Client: The target's only tryptophan, Trp41, sits in a loop beside strands rich in glutamate. What is this protein, and what is set against it?

Consultant: It is a T9SS type A sorting domain-containing protein from a Flavobacterium species, possibly just one domain of it. The binder is a nanobody. Each shift in binding described here is a prediction, not a measurement, and the structures are modelled too. Residues are numbered sequentially along each chain.

Target sequence: LSTNSFMTEALTVSPNPAQTHFTLSGGQAMHYTLYTLTGGWVSEGELTADSRTVSVVGLAPGVYLLALETEGLQQTVKVVVAP

Starting nanobody sequence: EVQLQASGGGLVQAGGSLRLSCAASGRTDSLYRMAWFRQAPGKEREFVTAIYWRSGYTSYTDSVKGRFTISRDNAKNTVYLEMNSLKPEDTAVYYCATALRGGGFSYSSEESYDYWGQGTQVTVSS

Computed backbone of the complex, before any changes:
Amino acid sequence: LSTNSFMTEALTVSPNPAQTHFTLSGGQAMHYTLYTLTGGWVSEGELTADSRTVSVVGLAPGVYLLALETEGLQQTVKVVVAP
Amino acid sequence: EVQLQASGGGLVQAGGSLRLSCAASGRTDSLYRMAWFRQAPGKEREFVTAIYWRSGYTSYTDSVKGRFTISRDNAKNTVYLEMNSLKPEDTAVYYCATALRGGGFSYSSEESYDYWGQGTQVTVSS
Repeated sequence: LSTNSFMTEALTVSPNPAQTHFTLSGGQAMHYTLYTLTGGWVSEGELTADSRTVSVVGLAPGVYLLALETEGLQQTVKVVVAP
Repeated sequence: EVQLQASGGGLVQAGGSLRLSCAASGRTDSLYRMAWFRQAPGKEREFVTAIYWRSGYTSYTDSVKGRFTISRDNAKNTVYLEMNSLKPEDTAVYYCATALRGGGFSYSSEESYDYWGQGTQVTVSS
């Protein structure tokens, strides 16, 4: 599917597993969409240089897929939500 | 299945304005991102602008920033492209496209769009 690589900065999601939130490293503006493992939409929003935290409060424990989009690149990251 | 109908093209003099529309029908409950692309004669089709259906977030290619505005009407399943200060180099067939989910490719890649309209011709004379 996606074969993209990030261009200049290492990208990490932490903490993972997440209890209340996770933070995406780096500074590139991008659009995120969080899906359940079965493809159900959970949430979406923008990540900017100054705001890179996504809340998982209220989500059932389990595996989620974080789709990240920017001009020219796309990546999907697995995020685990812990009890 | 989604059907897209683009309209609003025409002939206009440089400096003029046009408004394009793209109406979606069929399975429209899953619209995720809609975009306009354009193809000038002898050129590859290129990204112009996109809008995320739920959030309203927009992106534009550099050459149209400040001149073009994308918007949406969720109730009518329609996106619009307001084109101002038109230049001869904006002459192209304009295509609308939609993606039903994120993931796969970036918003500027043709491969990220699942359904495409037939296009509407915009001609800007000098």

Client: How does the starting nanobody sit on the target?

Consultant: In the model, its Arg33 forms a salt bridge with target Glu69, which Tyr32 and Tyr52 also contact. Arg54 lies against Trp41, and CDR3 runs along target residues 70 to 73. This is the first parent sequence; a mutation joins it only if it improves the prediction.

Client: The first step is Tyr57His, in CDR2. What does the tyrosine do?

Consultant: Tyr57 packs against target Glu46. The histidine variant is a far poorer predicted binder, so the parent sequence stays. The model finds no dependable placement for it, leaving no new contacts to read. Histidine's ring is smaller and lacks tyrosine's hydroxyl, which may be why it fills this spot less well.

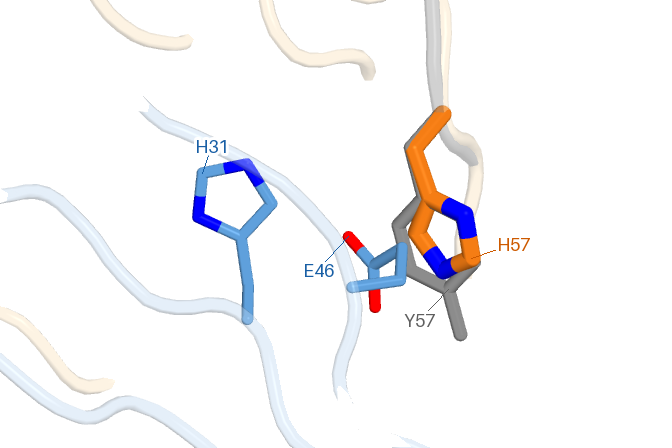
Tyr57His laid onto the parent's pose, with the old side chain gray, the new one orange, and target His31 and Glu46 blue. Throughout, dashed lines are the polar contacts of just the one model drawn; the text counts only contacts that most of the models share.

Client: Now Tyr52Gly, also in CDR2. What is at stake?

Consultant: Tyr52 packs on target His31 and hydrogen-bonds to Glu69. Glycine is predicted to diminish binding severely, and the parent sequence is unchanged. No reliable pose emerges. Glycine has no side chain, so it can supply neither the packing nor the side-chain hydrogen bond.

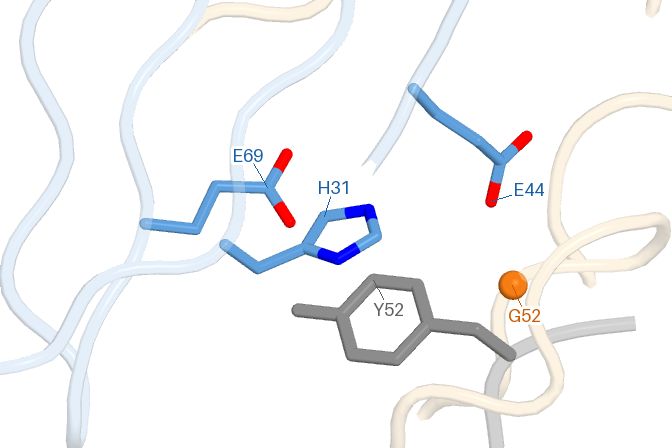
Tyr52Gly, shown with target His31, Glu44 and Glu69.

Client: And Tyr52Leu, which keeps some bulk at that position?

Consultant: The starting contacts are the same: His31 and Glu69. Leucine comes out far behind in the prediction, and the tyrosine remains. The binding mode is again unresolved. Leucine is greasy but has no aromatic ring and no polar group to offer Glu69, so bulk alone is probably not enough.

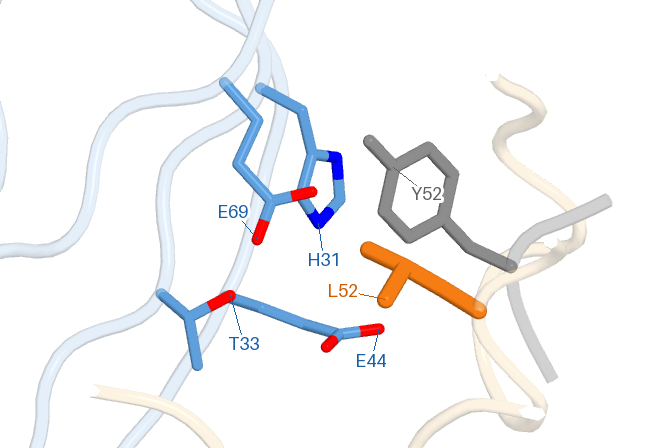
Tyr52Leu, shown with target His31, Thr33, Glu44 and Glu69.

Client: The next step pairs two CDR3 mutations, Phe105Tyr and Ser106Pro. What do the old residues touch?

Consultant: Phe105 only grazes target Glu69 and Gln74, while Ser106 packs on Gly72 and Leu73. The pair is predicted to boost binding by a large margin, and both mutations enter the parent sequence. Pro106 keeps its predecessor's contacts and adds Gln74; Tyr105 stays marginal. Elsewhere, the binder's framework residue Phe47 now packs on Glu71, and Tyr107 gains packing on Glu69 and a backbone-to-backbone hydrogen bond with Thr70. Proline's rigidity may help hold the loop, but this step alone can't divide the credit.

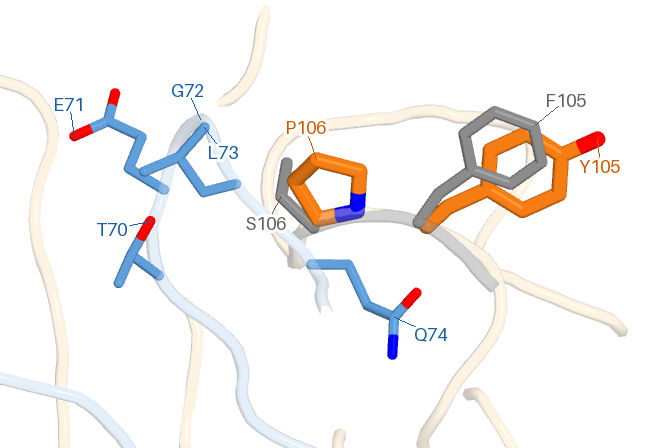
Phe105Tyr and Ser106Pro, shown with target residues Thr70, Glu71, Gly72, Leu73 and Gln74.

Client: With those two in place, what about Gly102Ala in CDR3?

Consultant: Gly102 makes a backbone hydrogen bond to target Tyr35. Alanine comes out ahead in the prediction, a plain gain, and is carried forward. It keeps that bond and packs on Tyr35 as well; the added methyl group probably gives the aromatic ring something to rest against. Other contacts shift both ways: Ser55 and Tyr57 both gain contact with His31, while Pro106 loses Gln74 and Ser108 loses a backbone hydrogen bond with Glu71.

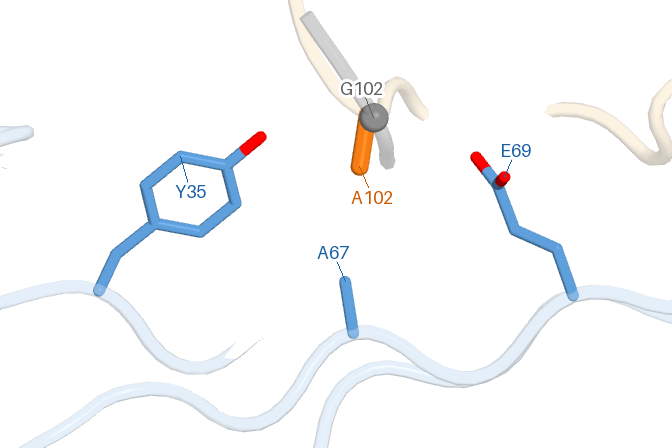
Gly102Ala, shown with target Tyr35, Ala67 and Glu69.

Client: Then Ser55Lys, in CDR2. What would the serine give up?

Consultant: Ser55 hydrogen-bonds to target His31 and packs on Glu44. Lysine is clearly superior by the score, so it joins the parent sequence. The His31 bond disappears, but packing on Glu44 remains, and Tyr52 and Tyr57 add contacts with Glu69 and Gly45. A positive charge near a negative one is a likely benefit, although the model shows no explicit salt bridge.

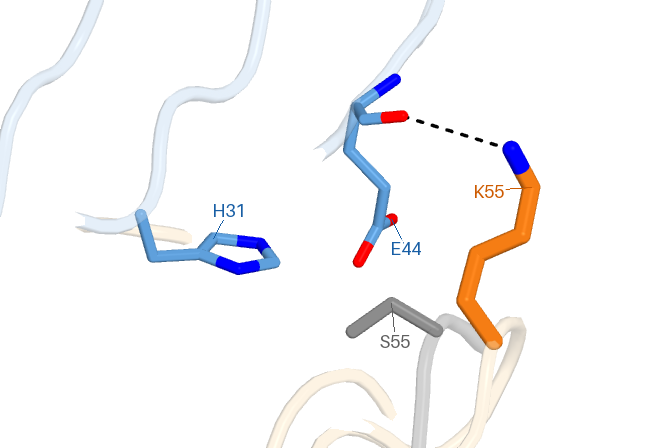
Ser55Lys, shown with target His31 and Glu44.

Client: What if Tyr52 becomes an acid, Tyr52Glu?

Consultant: Tyr52 now packs on both His31 and Glu69, and still hydrogen-bonds to Glu69. Glutamate is a drastically poorer predicted binder and is not kept. No trustworthy pose results. Besides removing the ring, the mutation puts a negative charge near target Glu69, where repulsion is likely.

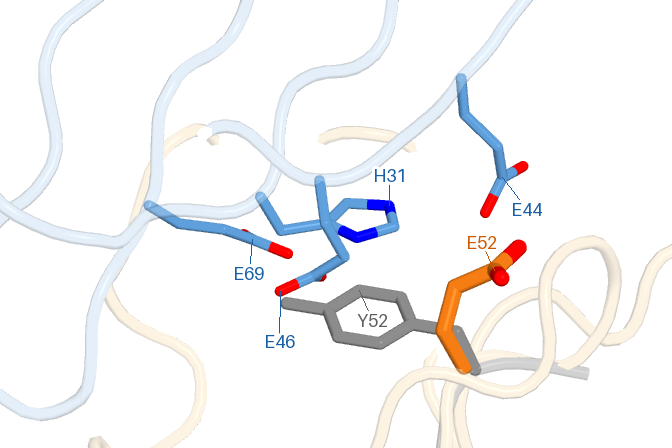
Tyr52Glu laid onto the parent's pose, with target His31, Glu44, Glu46 and Glu69.

Client: The following step changes two CDR3 neighbours, Tyr107Arg and Ser108Lys. What do they hold?

Consultant: Tyr107 packs on Glu69, Thr70 and Glu71, shares a backbone-to-backbone hydrogen bond with Thr70, and uses its side chain to bond to the backbone of Glu71. Ser108 packs on Glu71 and makes the same kind of side-chain bond. The double mutant scores about level with the parent sequence, which stays. Both side-chain bonds go, as does the packing on Glu69, while Lys108 gains a backbone-to-backbone bond with Glu71. Positive charges near Glu71 may offset the losses.

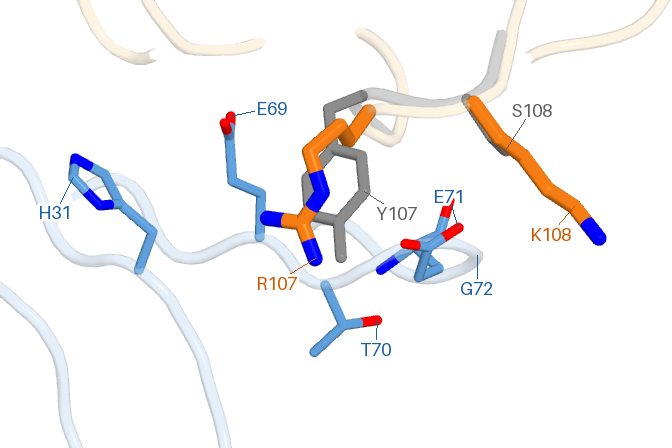
Tyr107Arg and Ser108Lys, shown with target His31, Glu69, Thr70, Glu71 and Gly72.

Client: How about Gly104Gln, in the same loop?

Consultant: Gly104 is only marginally in touch with target Gln74. Glutamine makes practically no difference to predicted binding, so glycine is retained. The longer polar side chain still just skims Gln74, which fits the flat result.

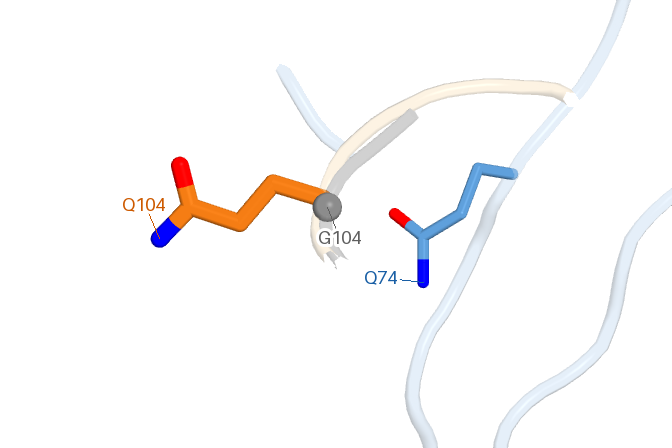
Gly104Gln, shown with target Gln74.

Client: Pro106Ser puts the original serine back by itself. What does the proline contact now?

Consultant: Pro106 packs on target Gly72 and Leu73. Serine is predicted to diminish binding, and proline stays. Serine keeps the packing and even adds a side-chain hydrogen bond to the backbone of Gly72. However, Tyr32 loses its bond to Glu69, and Phe47 its packing on Glu71. The extra bond evidently doesn't compensate, perhaps because the loop loses proline's stiffness. This isolates a benefit for proline in the current parent sequence.

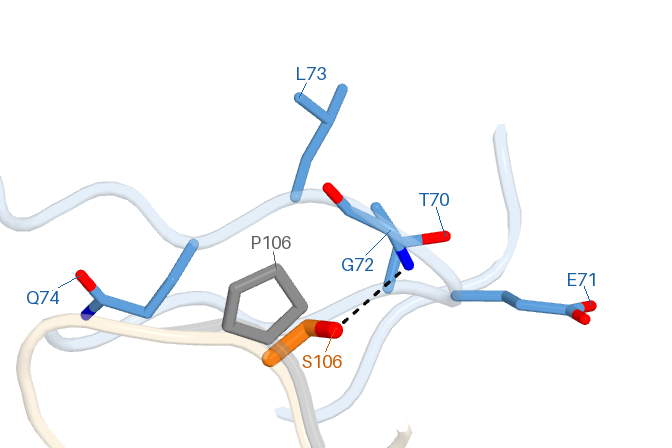
Pro106Ser, shown with target residues Thr70, Glu71, Gly72, Leu73 and Gln74.

Client: Next, Tyr32Lys in CDR1 together with Gly103Gln in CDR3?

Consultant: Tyr32 hydrogen-bonds to target Thr33 and Glu69 and packs on Thr33; Gly103 makes a backbone hydrogen bond to Gln74. The pair is far inferior by the score and is dropped. The model can't place the variant with confidence. Lysine could attract Glu69 but lacks tyrosine's aromatic ring, a possible reason; the two effects can't be separated here.

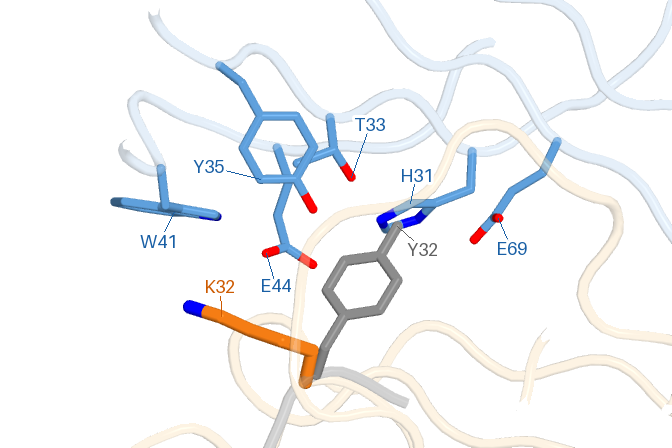
Tyr32Lys laid onto the parent's pose, with target His31, Thr33, Tyr35, Trp41, Glu44 and Glu69.

Client: And Tyr52Lys with Gly103Asp?

Consultant: Tyr52 contacts His31 and Glu69, and Gly103 holds Gln74 through its backbone. Together these mutations come out far behind in the prediction, so neither is adopted. There is no firm pose to examine. Lysine's charge should suit Glu69, so its missing ring is one suspect; the new acid at 103 is another.

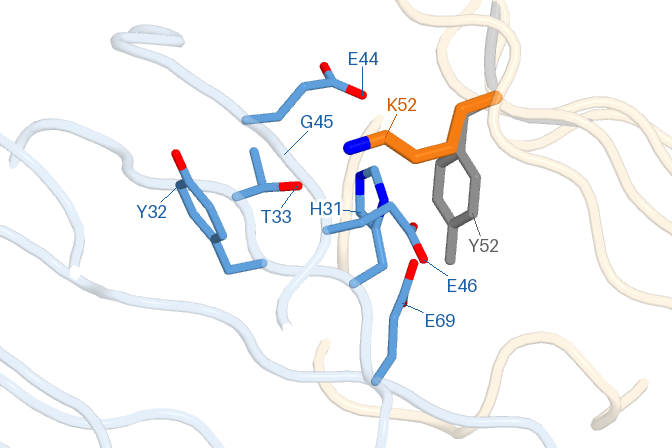
Tyr52Lys laid onto the parent's pose, with target His31, Tyr32, Thr33, Glu44, Gly45, Glu46 and Glu69.

Client: Back to the tryptophan: Arg54Phe, in CDR2?

Consultant: Arg54 packs on Trp41. Phenylalanine is predicted to weaken binding greatly, and arginine is kept. Phe54 still packs on Trp41, but Phe47, Tyr52 and Pro106 lose contacts with Glu71, Glu69 and Gly72 respectively. Losing a positive charge on a glutamate-rich surface is a plausible cause, though the contacts don't fully account for so large a drop.

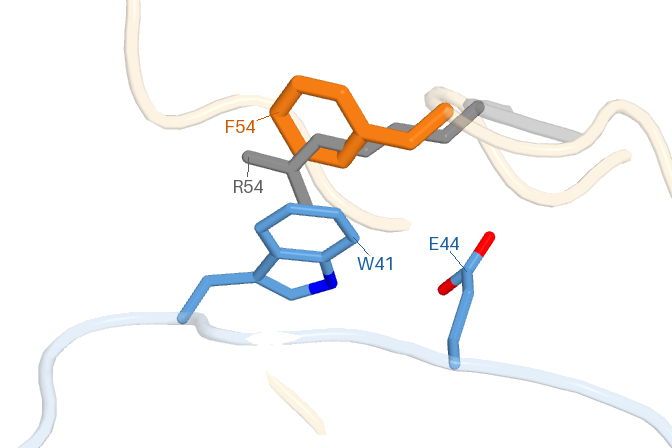
Arg54Phe, shown with target Trp41 and Glu44.

Client: What about Tyr105Phe plus Pro106Ser, restoring both original residues?

Consultant: Tyr105 just brushes Glu69 and Gln74, while Pro106 packs on Gly72 and Leu73. The reversal is a poorer predicted binder, and the parent sequence holds. Phe105 remains peripheral. Ser106 keeps its packing and bonds through its side chain to the backbone of Glu71, yet Tyr32, Phe47 and Tyr52 all lose contacts. Since serine alone also scores worse, loss of proline probably contributes; the role of position 105 stays unclear.

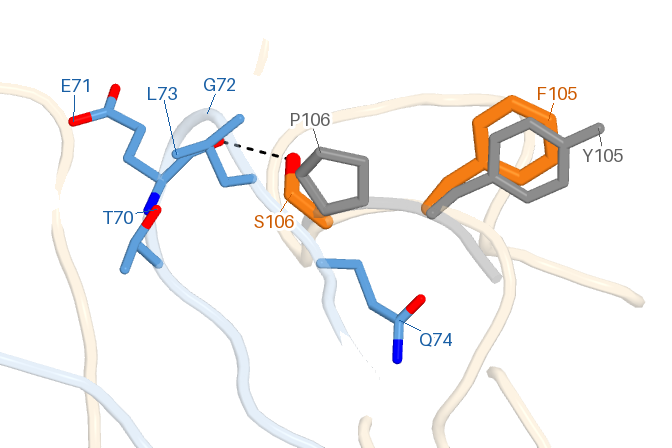
Pro106Ser and Tyr105Phe, shown with target residues Thr70, Glu71, Gly72, Leu73 and Gln74.

Client: Tyr32Pro with Tyr57Phe?

Consultant: Tyr32 bonds to Thr33 and Glu69; Tyr57 now packs on His31, Gly45 and Glu46. The double mutant is very much inferior by the score, and both tyrosines stay. Its pose is too uncertain to interpret. Proline offers neither an aromatic ring nor a hydroxyl at 32, a likely handicap, but how much the loss of a hydroxyl at 57 matters can't be told.

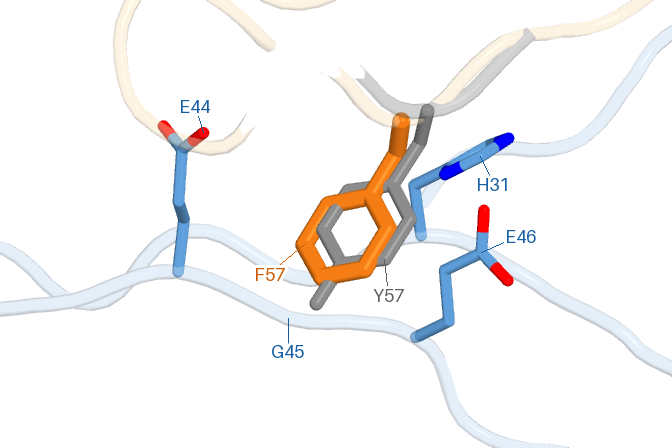
Tyr57Phe, shown with target His31, Glu44, Gly45 and Glu46.

Client: Gly103Ala, then, on its own?

Consultant: Gly103 makes its backbone hydrogen bond to Gln74. Alanine leaves predicted binding essentially unchanged, and the parent sequence is kept. The bond vanishes, leaving only fringe contact with Glu69 and Gln74. That single bond therefore seems to carry little weight in the prediction.

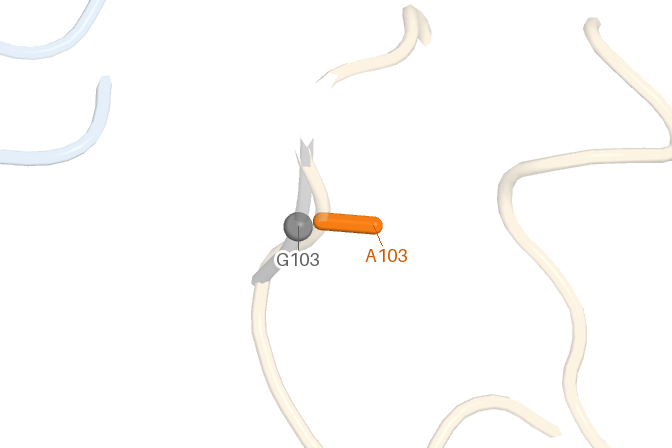
Gly103Ala, with no target residue close enough to be drawn.

Client: Tyr52Ser keeps a hydroxyl. Does that preserve what Tyr52 does?

Consultant: Tyr52's job is packing on His31 and Glu69 plus the hydrogen bond to Glu69. Serine is predicted to diminish binding drastically, and the tyrosine remains. No settled pose appears. A hydroxyl on so short a side chain, without the ring, is probably a poor substitute.

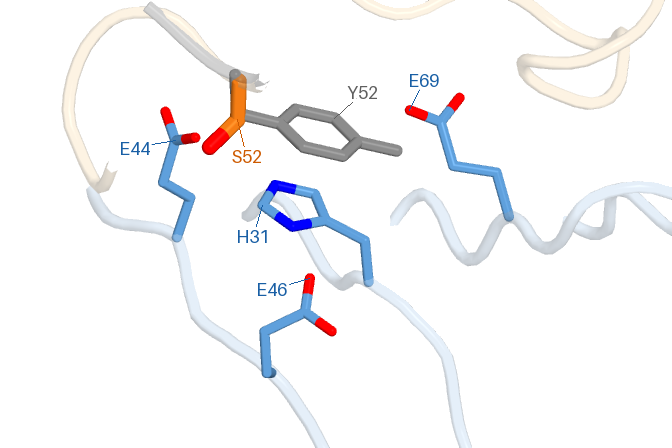
Tyr52Ser laid onto the parent's pose, with target His31, Glu44, Glu46 and Glu69.

Client: And Tyr32Asn, a polar replacement in CDR1?

Consultant: Tyr32 bonds to Thr33 and Glu69 and packs on Thr33. Asparagine comes out far behind in the prediction and is not kept. It loses all of those contacts and merely skirts Glu44, while Phe47 and Gly103 also lose theirs with Glu71 and Gln74. Asparagine is polar, but it is smaller and has no ring, which likely explains much of the loss.

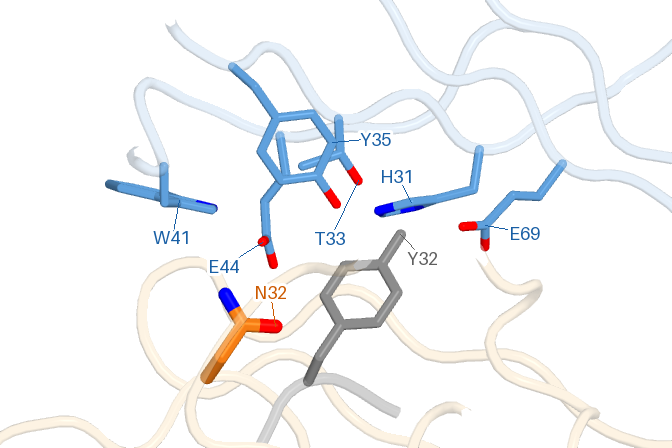
Tyr32Asn, shown with target His31, Thr33, Tyr35, Trp41, Glu44 and Glu69.

Client: So which design stands as the overall best?

Consultant: The parent sequence carrying Ser55Lys, Gly102Ala, Phe105Tyr and Ser106Pro. It is a far better predicted binder than the starting nanobody, and its modelled interface is confident.

Final nanobody sequence: EVQLQASGGGLVQAGGSLRLSCAASGRTDSLYRMAWFRQAPGKEREFVTAIYWRKGYTSYTDSVKGRFTISRDNAKNTVYLEMNSLKPEDTAVYYCATALRAGGYPYSSEESYDYWGQGTQVTVSS

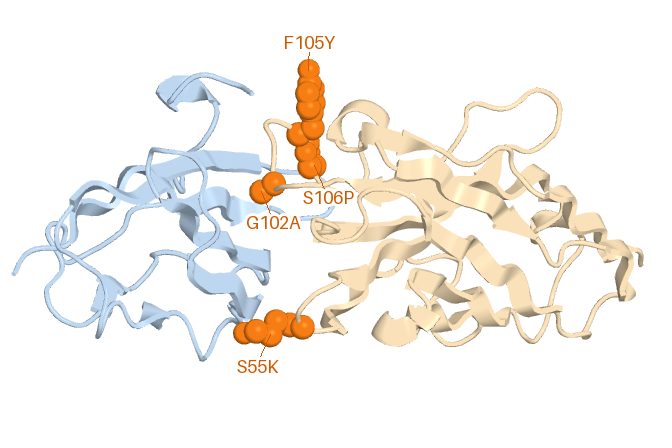
The whole final complex, with the target pale blue, the nanobody pale orange, and the side chains that differ from the start as orange spheres.

Client: What does this target want from a binder?

Consultant: The predictions favor tyrosine at 32 and 52, where a ring and a hydroxyl together serve Thr33, His31 and Glu69. No replacement tried at 52 holds up, whether small, greasy, acidic or basic, and position 32 looks similarly strict, though only asparagine is tested there alone. Tyrosine also suits 57: histidine fails, while phenylalanine is tried only alongside another mutation.

Positive charge is favored at 54, against Trp41, and at 55, near Glu44. Arg33's salt bridge with Glu69 looks worth keeping, but no step tests it. In CDR3, the predictions favor a small alanine at 102 beside Tyr35 and a rigid proline at 106 against Gly72 and Leu73. Positions 103 and 104 tolerate the single changes tried without gaining from them, and the basic pair at 107 and 108 is neutral.

What to avoid is trading the key tyrosines for smaller or non-aromatic side chains, removing the positive charge at 54, and placing an acid at 52, facing the target's glutamates.